Target, a bacterial Ig-like domain-containing protein from unclassified Elusimicrobiota (possibly a single domain of it): MKSVVKNAFDSLKIKPVAPVRPIVDFPVQNETIYSSHYTIRVSASEKAESVDVSIDQGTWQACRKSEGFWWYDWSGFDNGEHEVTARTPGKGGRYLVATPVEFMVERPN

Starting binder, a 125-residue nanobody: AVQLQASGGGFVQPGGSLRLSCAASGFTFDDYTMGWFRQAPGKEREFVSAIIWIFGKTYYADSVKGRFTISRDNSKNTVYLQMNSLRAEDTATYYCAAKDLDYPGLFKEEAYEYWGQGTQVTVSS

Here is the predicted structure of the unmutated complex.
């Protein structure tokens, strides 16, 4: 459904839809994780060819695509504050980068 | 051409304050993280603070948290570093830099592609 087209007289100069930045769905902002492993979920454009995540400003790691989402299985993390962001290819060799999400890890011992 | 102009350094006594400015031109700020680094004589350049322009998200080195505040002014294409409670160990040449949002590593100087000239901050009694 093309929801941005209002009627015939507006359709002639519909500006290009701005590229949709990916969204880190899980963890949610300020979530606390109590487990030793966690699966990060990212939403991206249906046309996205790939999604990477970066944890704590580290190197980009490829996500796997399944069921309309992008997933990264994360383990081996330290207690404390963390952040995750995501990217997907955009136009002109650029990437579209998600708003970083902050979360906490409080694993027992 | 991309240009970064750092200013606002000077001499100040311990406990004092300074505000550094970094005026930037020649690029689209929404695509960049703006950072401050510093280098004391005989030491490696180290991360101080950064702000992701489009999101307004800020980052600080542990040594400056609670004392320094990074901010931006969109109307002047300028990033500020408000430095309070200055200590002798804050003495350094301070550099502003710009990092492409596409590239991670905002704490690492090698991730920053554009650099301003330094401005000297000297904290001494």
């Amino acid at each position: 459904m093309k929801s941005v087209v209002k009627n015939a007289f507006d359709s002639l100069k519909i500006k290009p839809v701005a590229p949709v930045r990916p969204i880190v769905d899980f963890p949610v902002q300020n979530e606390t994780i109590y487990s030793s492993h966690y699966t990060i979920r990212v939403s991206a454009s249906e046309k996205a060819e790939s999604v990477d995540v970066s944890i704590d400003q580290g190197t980009w790691q490829a996500c796997r695509k399944s069921e309309g989402f992008w997933w990264y299985d994360w383990s081996g993390f330290d207690n404390g504050e963390h952040e995750v962001t995501a990217r997907t290819p955009g136009k002109g060799g650029r990437y579209l980068v998600a708003t970083p999400v902050e979360f906490m890890v409080e694993r027992p011992n | 051409a991309v240009q970064l102009q750092a200013s606002g350094g000077g001499f100040v006594q311990p406990g004092g304050s300074l505000r550094l400015s970094c005026a930037a031109s020649g690029f689209t700020f929404d695509d960049y993280t703006m950072g401050w680094f510093r280098q004391a004589p005989g030491k490696e350049r180290e991360f101080v603070s950064a702000i992701i322009w489009i999101f307004g998200k800020t980052y600080y080195a542990d040594s400056v948290k609670g004392r320094f505040t990074i901010s931006r002014d969109n109307s002047k294409n300028t990033v500020y570093l408000q430095m309070n409670s200055l200590r002798a160990e804050d003495t350094a040449t301070y550099y502003c830099a710009a990092k492409d949002l596409d590239y991670p590593g905002l704490f690492k100087e090698e991730a920053y592609e554009y650099w301003g000239q330094g401005t000297q901050v000297t904290v001494s009694s």

The site combined strand and loop residues of the target. The binder's CDR3 lay against target Gln57, Gly58 and Trp60 and reached Arg94, Tyr95 and Val97. CDR2 covered the target's Ala98 to Pro100 loop and met Glu83 and Glu102, while Asp31 in CDR1 paired with target Arg94.

Numbering runs sequentially along each chain and follows no antibody scheme. All structures and binding effects here were computed, and confirming them would take experiments.

## Pro104 to Ala

Changing binder Pro104 to Ala was likely a setback for predicted binding. In the parent sequence, meaning the best design so far, this CDR3 proline rested against target Gln57, Gly58 and Trp60. The candidate could not be placed reliably, so loss of the ring's packing was only a plausible cause.

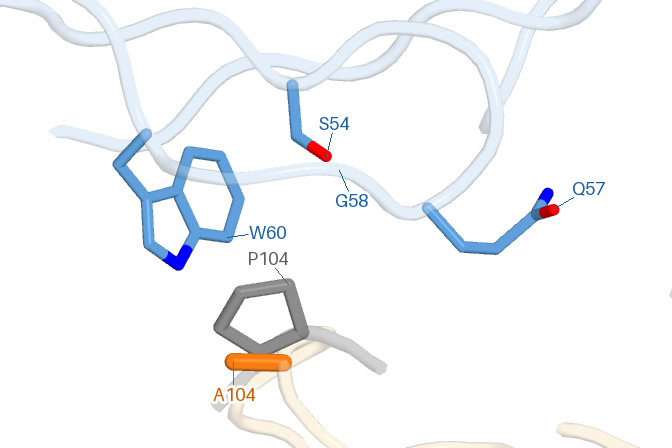
Pro104 to Ala near target Gln57, Gly58 and Trp60, with the old side chain gray, the new one orange and target residues blue. Only one of the repeated predictions is pictured each time, with dashes for its possible hydrogen bonds; the description keeps to bonds found in a majority of the models.

## Tyr59 to Ala

With binder Tyr59 changed to Ala, predicted binding dropped sharply. The CDR2 tyrosine had both packed against target Glu83 and hydrogen-bonded to it. No dependable pose emerged for the candidate, and since alanine lacks both ring and hydroxyl, this edit could not separate their roles.

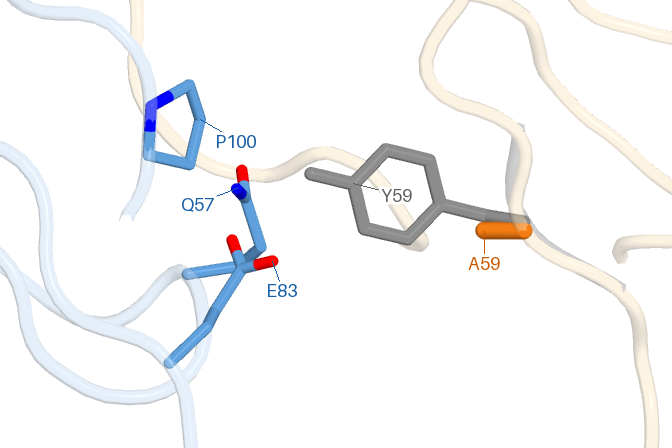
Tyr59 to Ala, laid onto the parent's pose, near target Gln57, Glu83 and Pro100.

## Gly105 to Tyr

According to the model, Gly105 to Tyr in CDR3 likely had little effect on binding. The main-chain hydrogen bond with target Gln57 survived, and the new ring lay against Gln57 and Gly58. However, binder Asp102 lost its packing and salt bridge with target Arg94, which may have cancelled the gain. Glycine stayed.

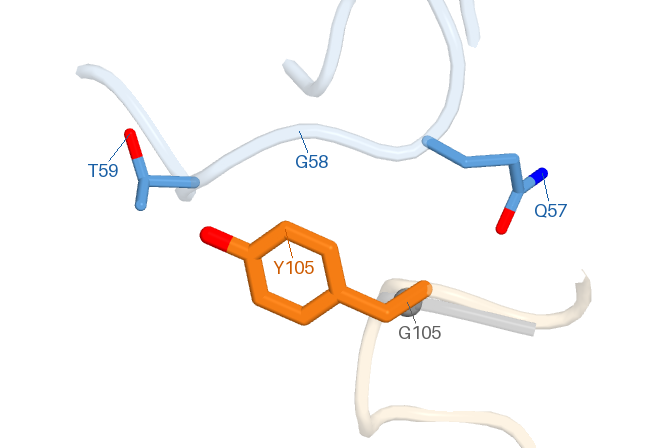
Gly105 to Tyr beside target Gln57, Gly58 and Thr59.

## Gly105 to Thr

For binder Gly105 to Thr, the predicted call was reduced binding. With no trustworthy pose, the fate of the bond to target Gln57 was unknown. Bulk alone seemed an unlikely cause, since tyrosine had been tolerated; threonine's branching next to the backbone may have suited this loop poorly.

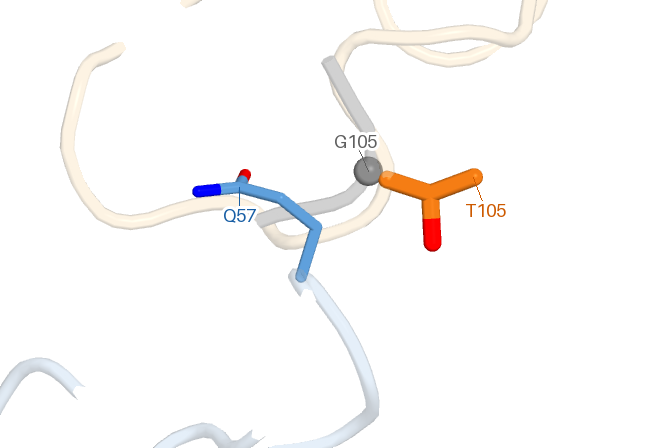
Gly105 to Thr beside target Gln57.

## Leu101 to His

The Leu101 to His candidate was predicted to engage the target far less strongly than the parent sequence. This CDR3 leucine had made a hydrophobic contact with target Val97. A polar imidazole is probably a poor partner for valine, though the candidate's placement was too uncertain to show it.

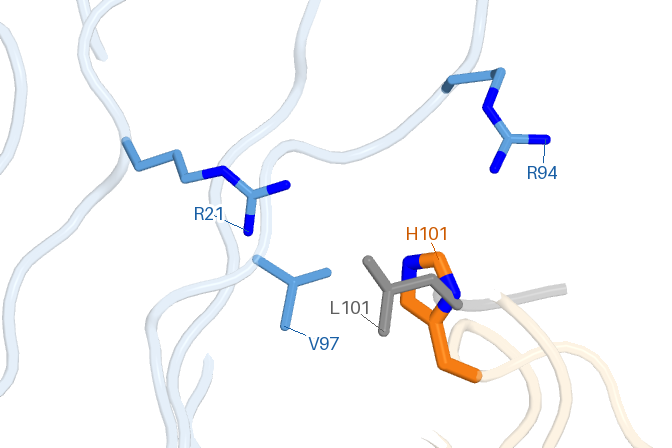
Leu101 to His with target Arg21, Arg94 and Val97.

## Leu106 to Tyr

Leu106 to Tyr in CDR3 was a predicted improvement, and this candidate became the parent sequence. Tyrosine packed against target Gln57 as leucine had, and its backbone now hydrogen-bonded to that residue too. Binder Asp102 left target Arg94 for a salt bridge with Arg87, while binder Lys57 came off target Pro100. The benefit may therefore have come partly from a resettling of the loop.

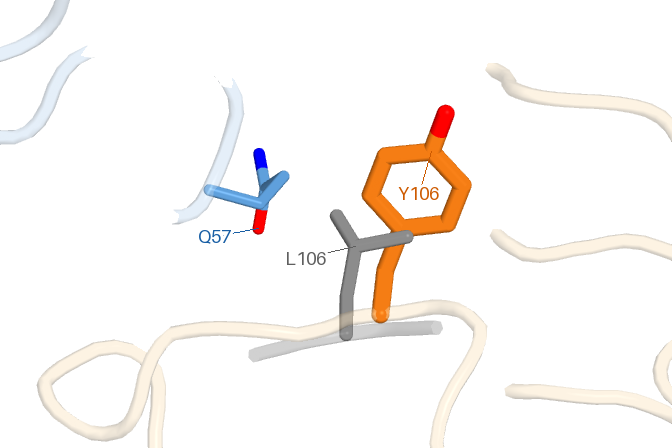
Leu106 to Tyr beside target Gln57.

## Phe29 to Asn

Given Phe29 to Asn in CDR1, computed binding rose substantially. Phenylalanine had made no consistent contact, and asparagine only grazed target Arg94. Nearby, though, binder Asp31 gained a salt bridge with target Arg21, which suggested an indirect effect through the shape of CDR1. Asn29 was carried forward with Tyr106.

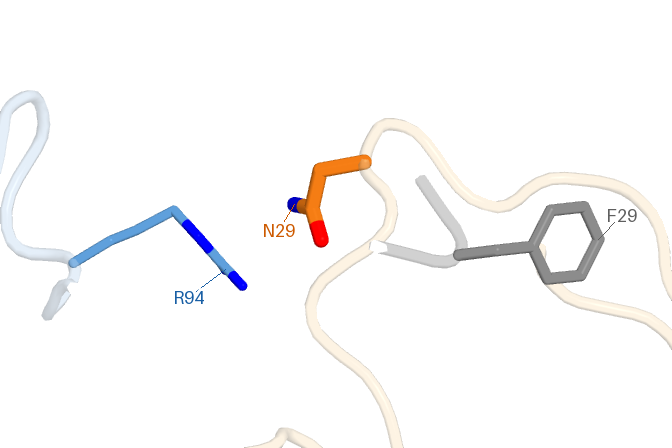
Phe29 to Asn near target Arg94, with the old binder laid onto the new pose.

## Asp102 to Ser

The model indicated that Asp102 to Ser in CDR3 likely diminished binding a great deal. Serine kept the backbone hydrogen bond to target Trp60 and the packing against Tyr95, but lost the salt bridge to Arg87. That clean difference pointed to the negative charge as the important feature.

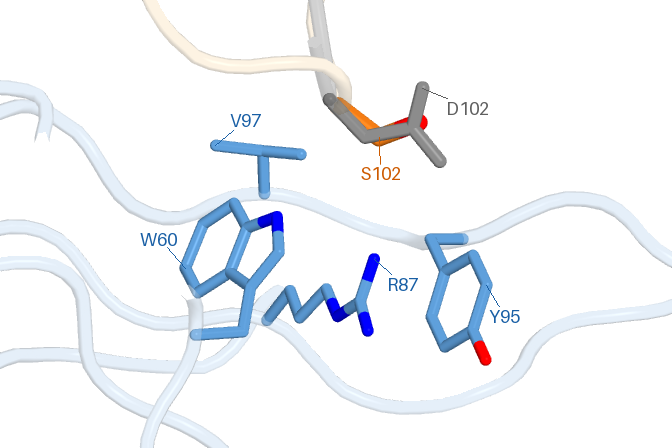
Asp102 to Ser among target Trp60, Arg87, Tyr95 and Val97.

## Asn29 to Gln

Next came binder Asn29 to Gln, and the prediction was weaker binding. The faint contact with target Arg94 disappeared, and binder Asp31 gave up its salt bridge to target Arg21 and packed against Arg94. Glutamine carries the same amide one carbon farther out, so the local geometry apparently mattered beyond simple polarity.

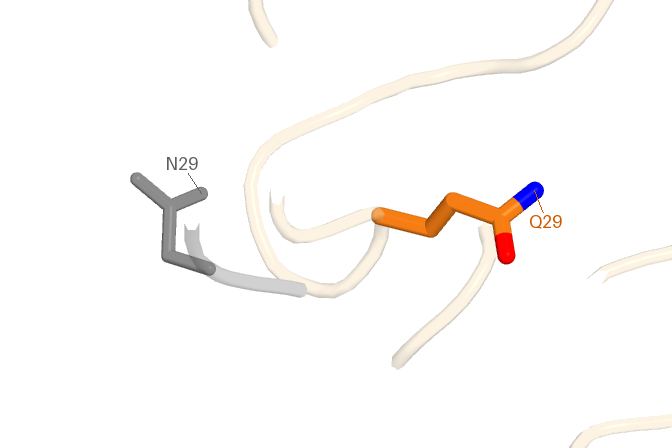
Asn29 to Gln, with the old binder laid onto the new pose.

## Lys57 to Phe

The Lys57 to Phe candidate was modelled as engaging the target about as strongly as the parent sequence, and was not adopted. Both side chains at this CDR2 position lay against target Pro100 and Glu102, but only lysine formed a salt bridge with Glu102. Either that bridge contributed little or the ring's packing made up for it.

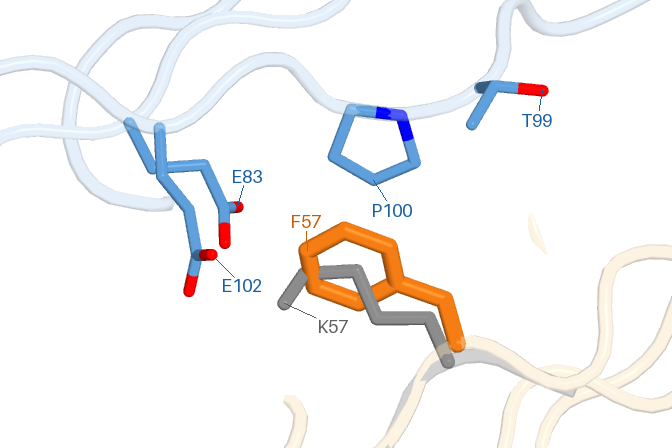
Lys57 to Phe with target Glu83, Thr99, Pro100 and Glu102.

## Phe55 to His

Phe55 to His in CDR2 was likely a major setback for modelled binding. Phenylalanine had covered target Arg21, Ala98, Thr99 and Pro100. Histidine hydrogen-bonded to target Thr99 and the backbone of Val97 and Ala98, but no longer packed against Arg21 or Pro100, although binder Ile54 picked up Arg21. The new bonds, which must compete with water, presumably did not repay the lost nonpolar coverage.

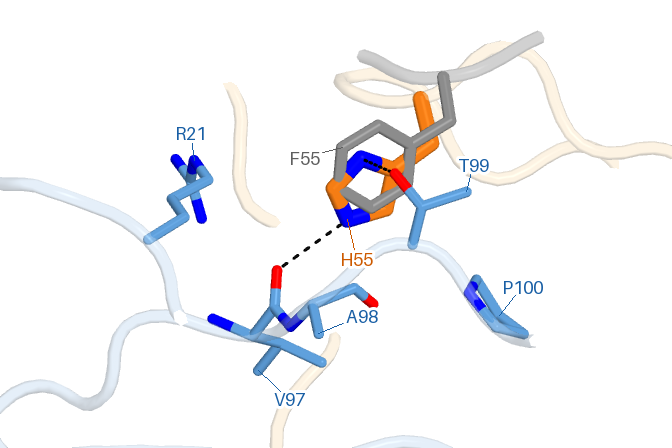
Phe55 to His with target Arg21 and Val97 through Pro100.

## Pro104 to Leu

Predicted binding fell steeply with binder Pro104 changed to Leu. Leucine still touched target Gln57 and Trp60, and exchanged Gly58 for Ser54 and Thr59. Meanwhile binder Tyr106 lost its backbone hydrogen bond to target Gln57, suggesting that a larger, more flexible residue disturbed the neighbouring loop.

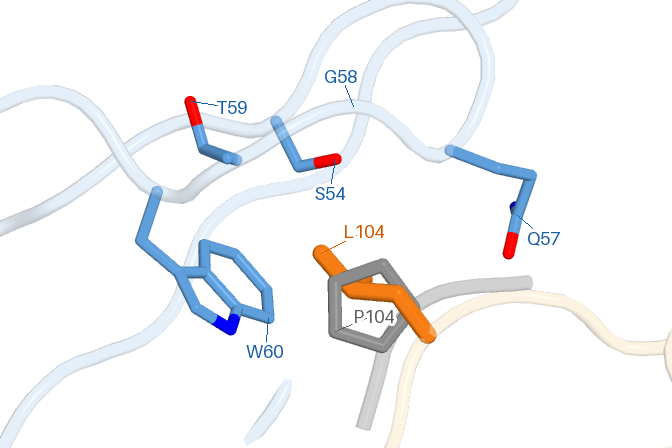
Pro104 to Leu with target Ser54 and Gln57 through Trp60.

## Asp102 to Val

By the model's account, binder Asp102 to Val likely weakened binding severely. Valine preserved the contacts with target Trp60 and Tyr95 and added packing against Val97, but the Arg87 salt bridge went, and binder Pro104 slipped off target Gly58. As with serine, a neutral residue seemed unable to replace the carboxylate.

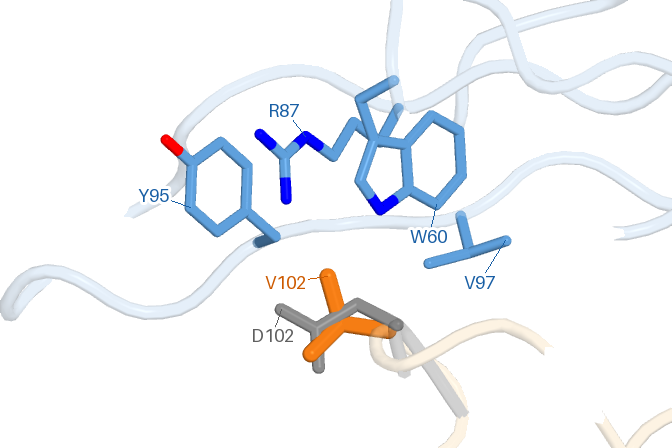
Asp102 to Val among target Trp60, Arg87, Tyr95 and Val97.

## Pro104 to Val

For binder Pro104 to Val, the computed verdict was much weaker binding. Valine retained target Gln57 and Trp60 but lost Gly58. Two backbone hydrogen bonds also went, from binder Asp102 to target Trp60 and from binder Tyr106 to target Gln57. Valine is close to proline in size, so the ring's shape and rigidity probably mattered.

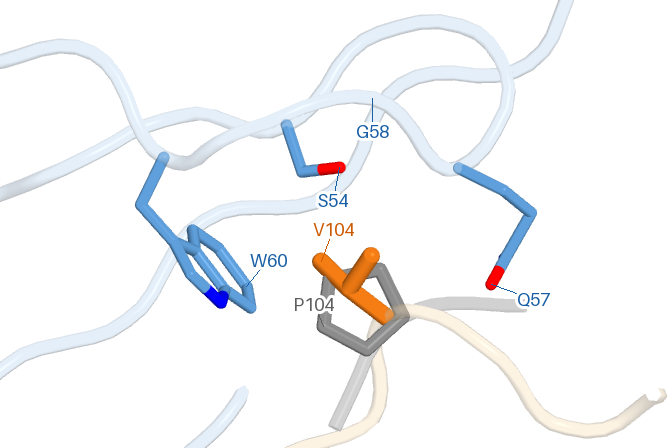
Pro104 to Val with target Ser54, Gln57, Gly58 and Trp60.

## Tyr59 to Phe

The Tyr59 to Phe candidate was predicted to hold the target far more weakly than the parent sequence. This edit removed only the binder's hydroxyl, the group suited to hydrogen-bonding with target Glu83. No reliable pose was found, but together with the alanine result it implied that this bond was important.

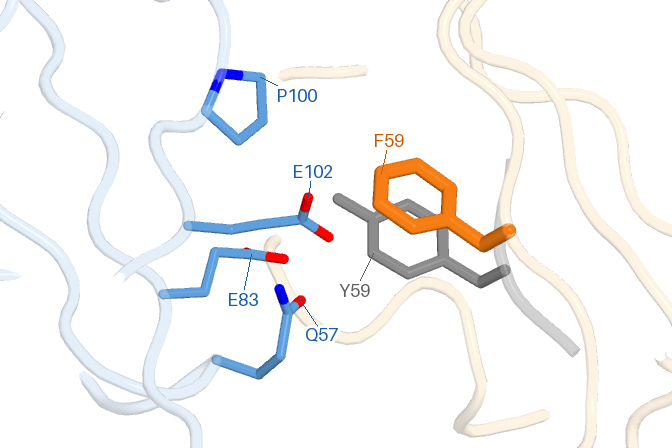
Tyr59 to Phe near target Gln57, Glu83, Pro100 and Glu102.

## Tyr106 to His

Binder Tyr106 to His was a large predicted setback. Histidine kept both the packing against target Gln57 and the backbone hydrogen bond to it, so the contacts did not explain the result.

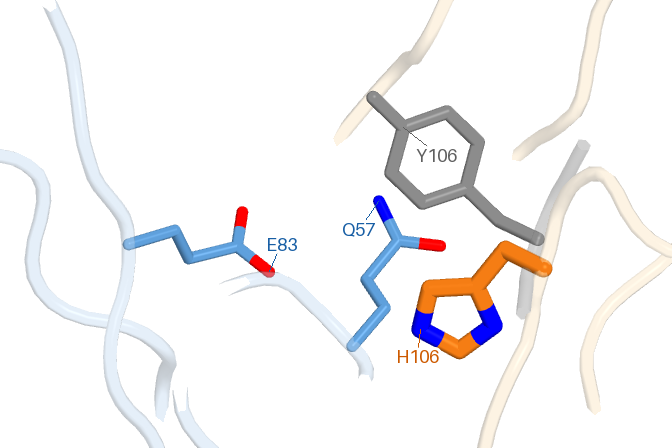
Tyr106 to His near target Gln57 and Glu83.

## Phe55 to Leu

With binder Phe55 changed to Leu, expected binding dropped heavily, and the candidate found no convincing placement. Leucine is hydrophobic but lacks the flat face that had spanned target Arg21 and Ala98 to Pro100. Taken with histidine, this suggested a need for a ring that is both broad and nonpolar.

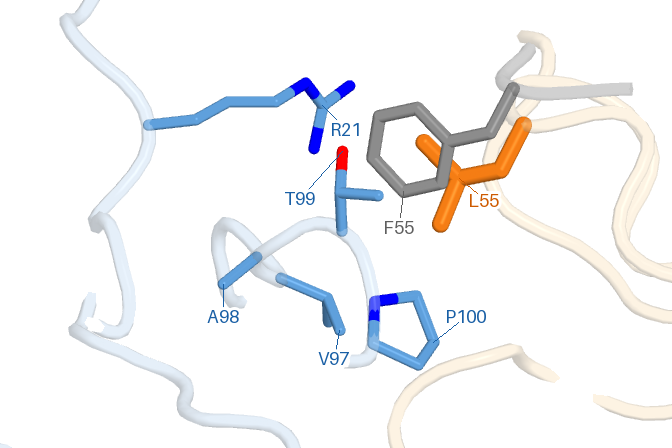
Phe55 to Leu with target Arg21 and Val97 through Pro100.

## Leu101 to Tyr

In the model, binder Leu101 to Tyr likely cut binding drastically. Tyrosine lost leucine's contact with target Val97 and merely brushed Arg94. Binder Asp102 also came away from target Trp60 and Tyr95, and binder Pro104 from target Gly58. Like histidine, a ring with a polar group seemed to fit poorly here.

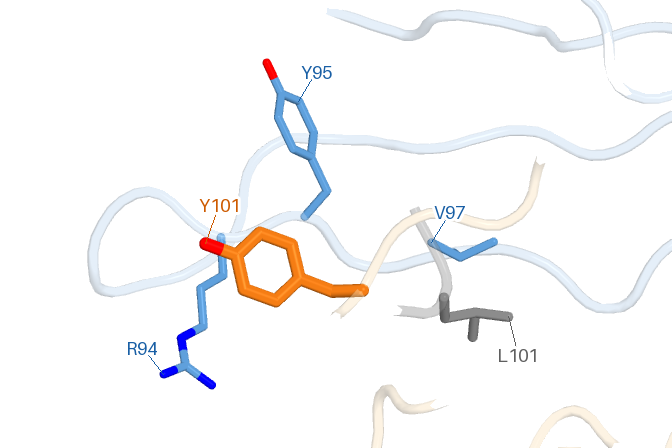
Leu101 to Tyr near target Arg94, Tyr95 and Val97.

## Pro104 to Gln

For binder Pro104 to Gln, the predicted call was greatly reduced binding. Glutamine hydrogen-bonded to target Ser54, Trp60 and the Gly58 backbone, and binder Lys57 gained a salt bridge with target Glu83. Yet of proline's packing only Trp60 remained, and binder Asp102 and Tyr106 both lost their backbone hydrogen bonds to the target. New polar contacts apparently could not offset a poorly seated CDR3.

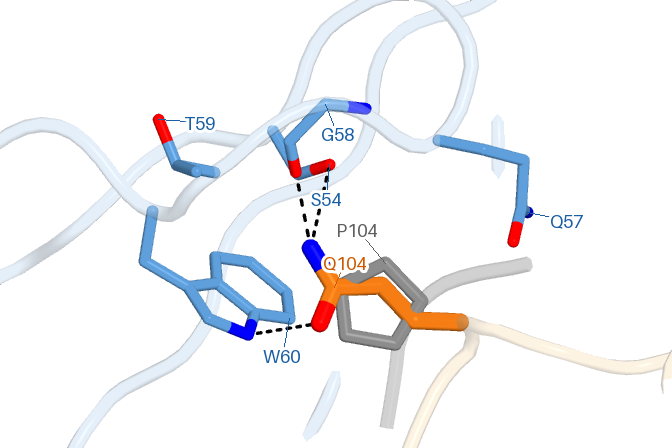
Pro104 to Gln with target Ser54 and Gln57 through Trp60.

## The resulting design

The best sequence overall: AVQLQASGGGFVQPGGSLRLSCAASGFTNDDYTMGWFRQAPGKEREFVSAIIWIFGKTYYADSVKGRFTISRDNSKNTVYLQMNSLRAEDTATYYCAAKDLDYPGYFKEEAYEYWGQGTQVTVSS

It carried two edits, Leu106 to Tyr and Phe29 to Asn. Its predicted binding was far better than that of the starting nanobody, and its interface was modelled with confidence.

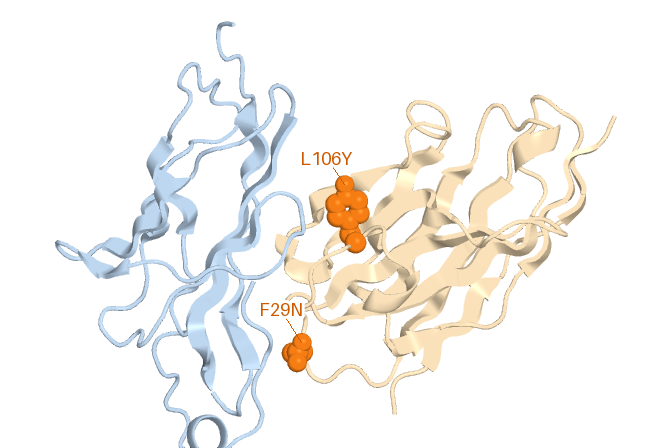
The final complex, with the target pale blue, the binder pale orange and the edited side chains, Asn29 and Tyr106, as orange spheres.

## What this target wants

In CDR3, the predictions favored an aliphatic Leu101 against target Val97, a negatively charged Asp102 facing target Arg87, and Pro104 against target Gln57, Gly58 and Trp60. At binder position 106, beside target Gln57, tyrosine did better than leucine or histidine.

In CDR2, they favored the nonpolar ring of Phe55 across target Arg21 and the Ala98 to Pro100 loop, and the hydroxyl of binder Tyr59 at target Glu83. In CDR1 they preferred Asn29, possibly because it let binder Asp31 reach target Arg21. Binder position 57 tolerated phenylalanine and position 105 tolerated tyrosine, without gain.

The predictions argued against neutralizing binder Asp102, replacing Pro104, putting histidine or tyrosine at 101, or putting threonine at 105. They also disfavored trading well-fitted packing for extra side-chain hydrogen bonds, a trade that fared badly at both binder positions 55 and 104.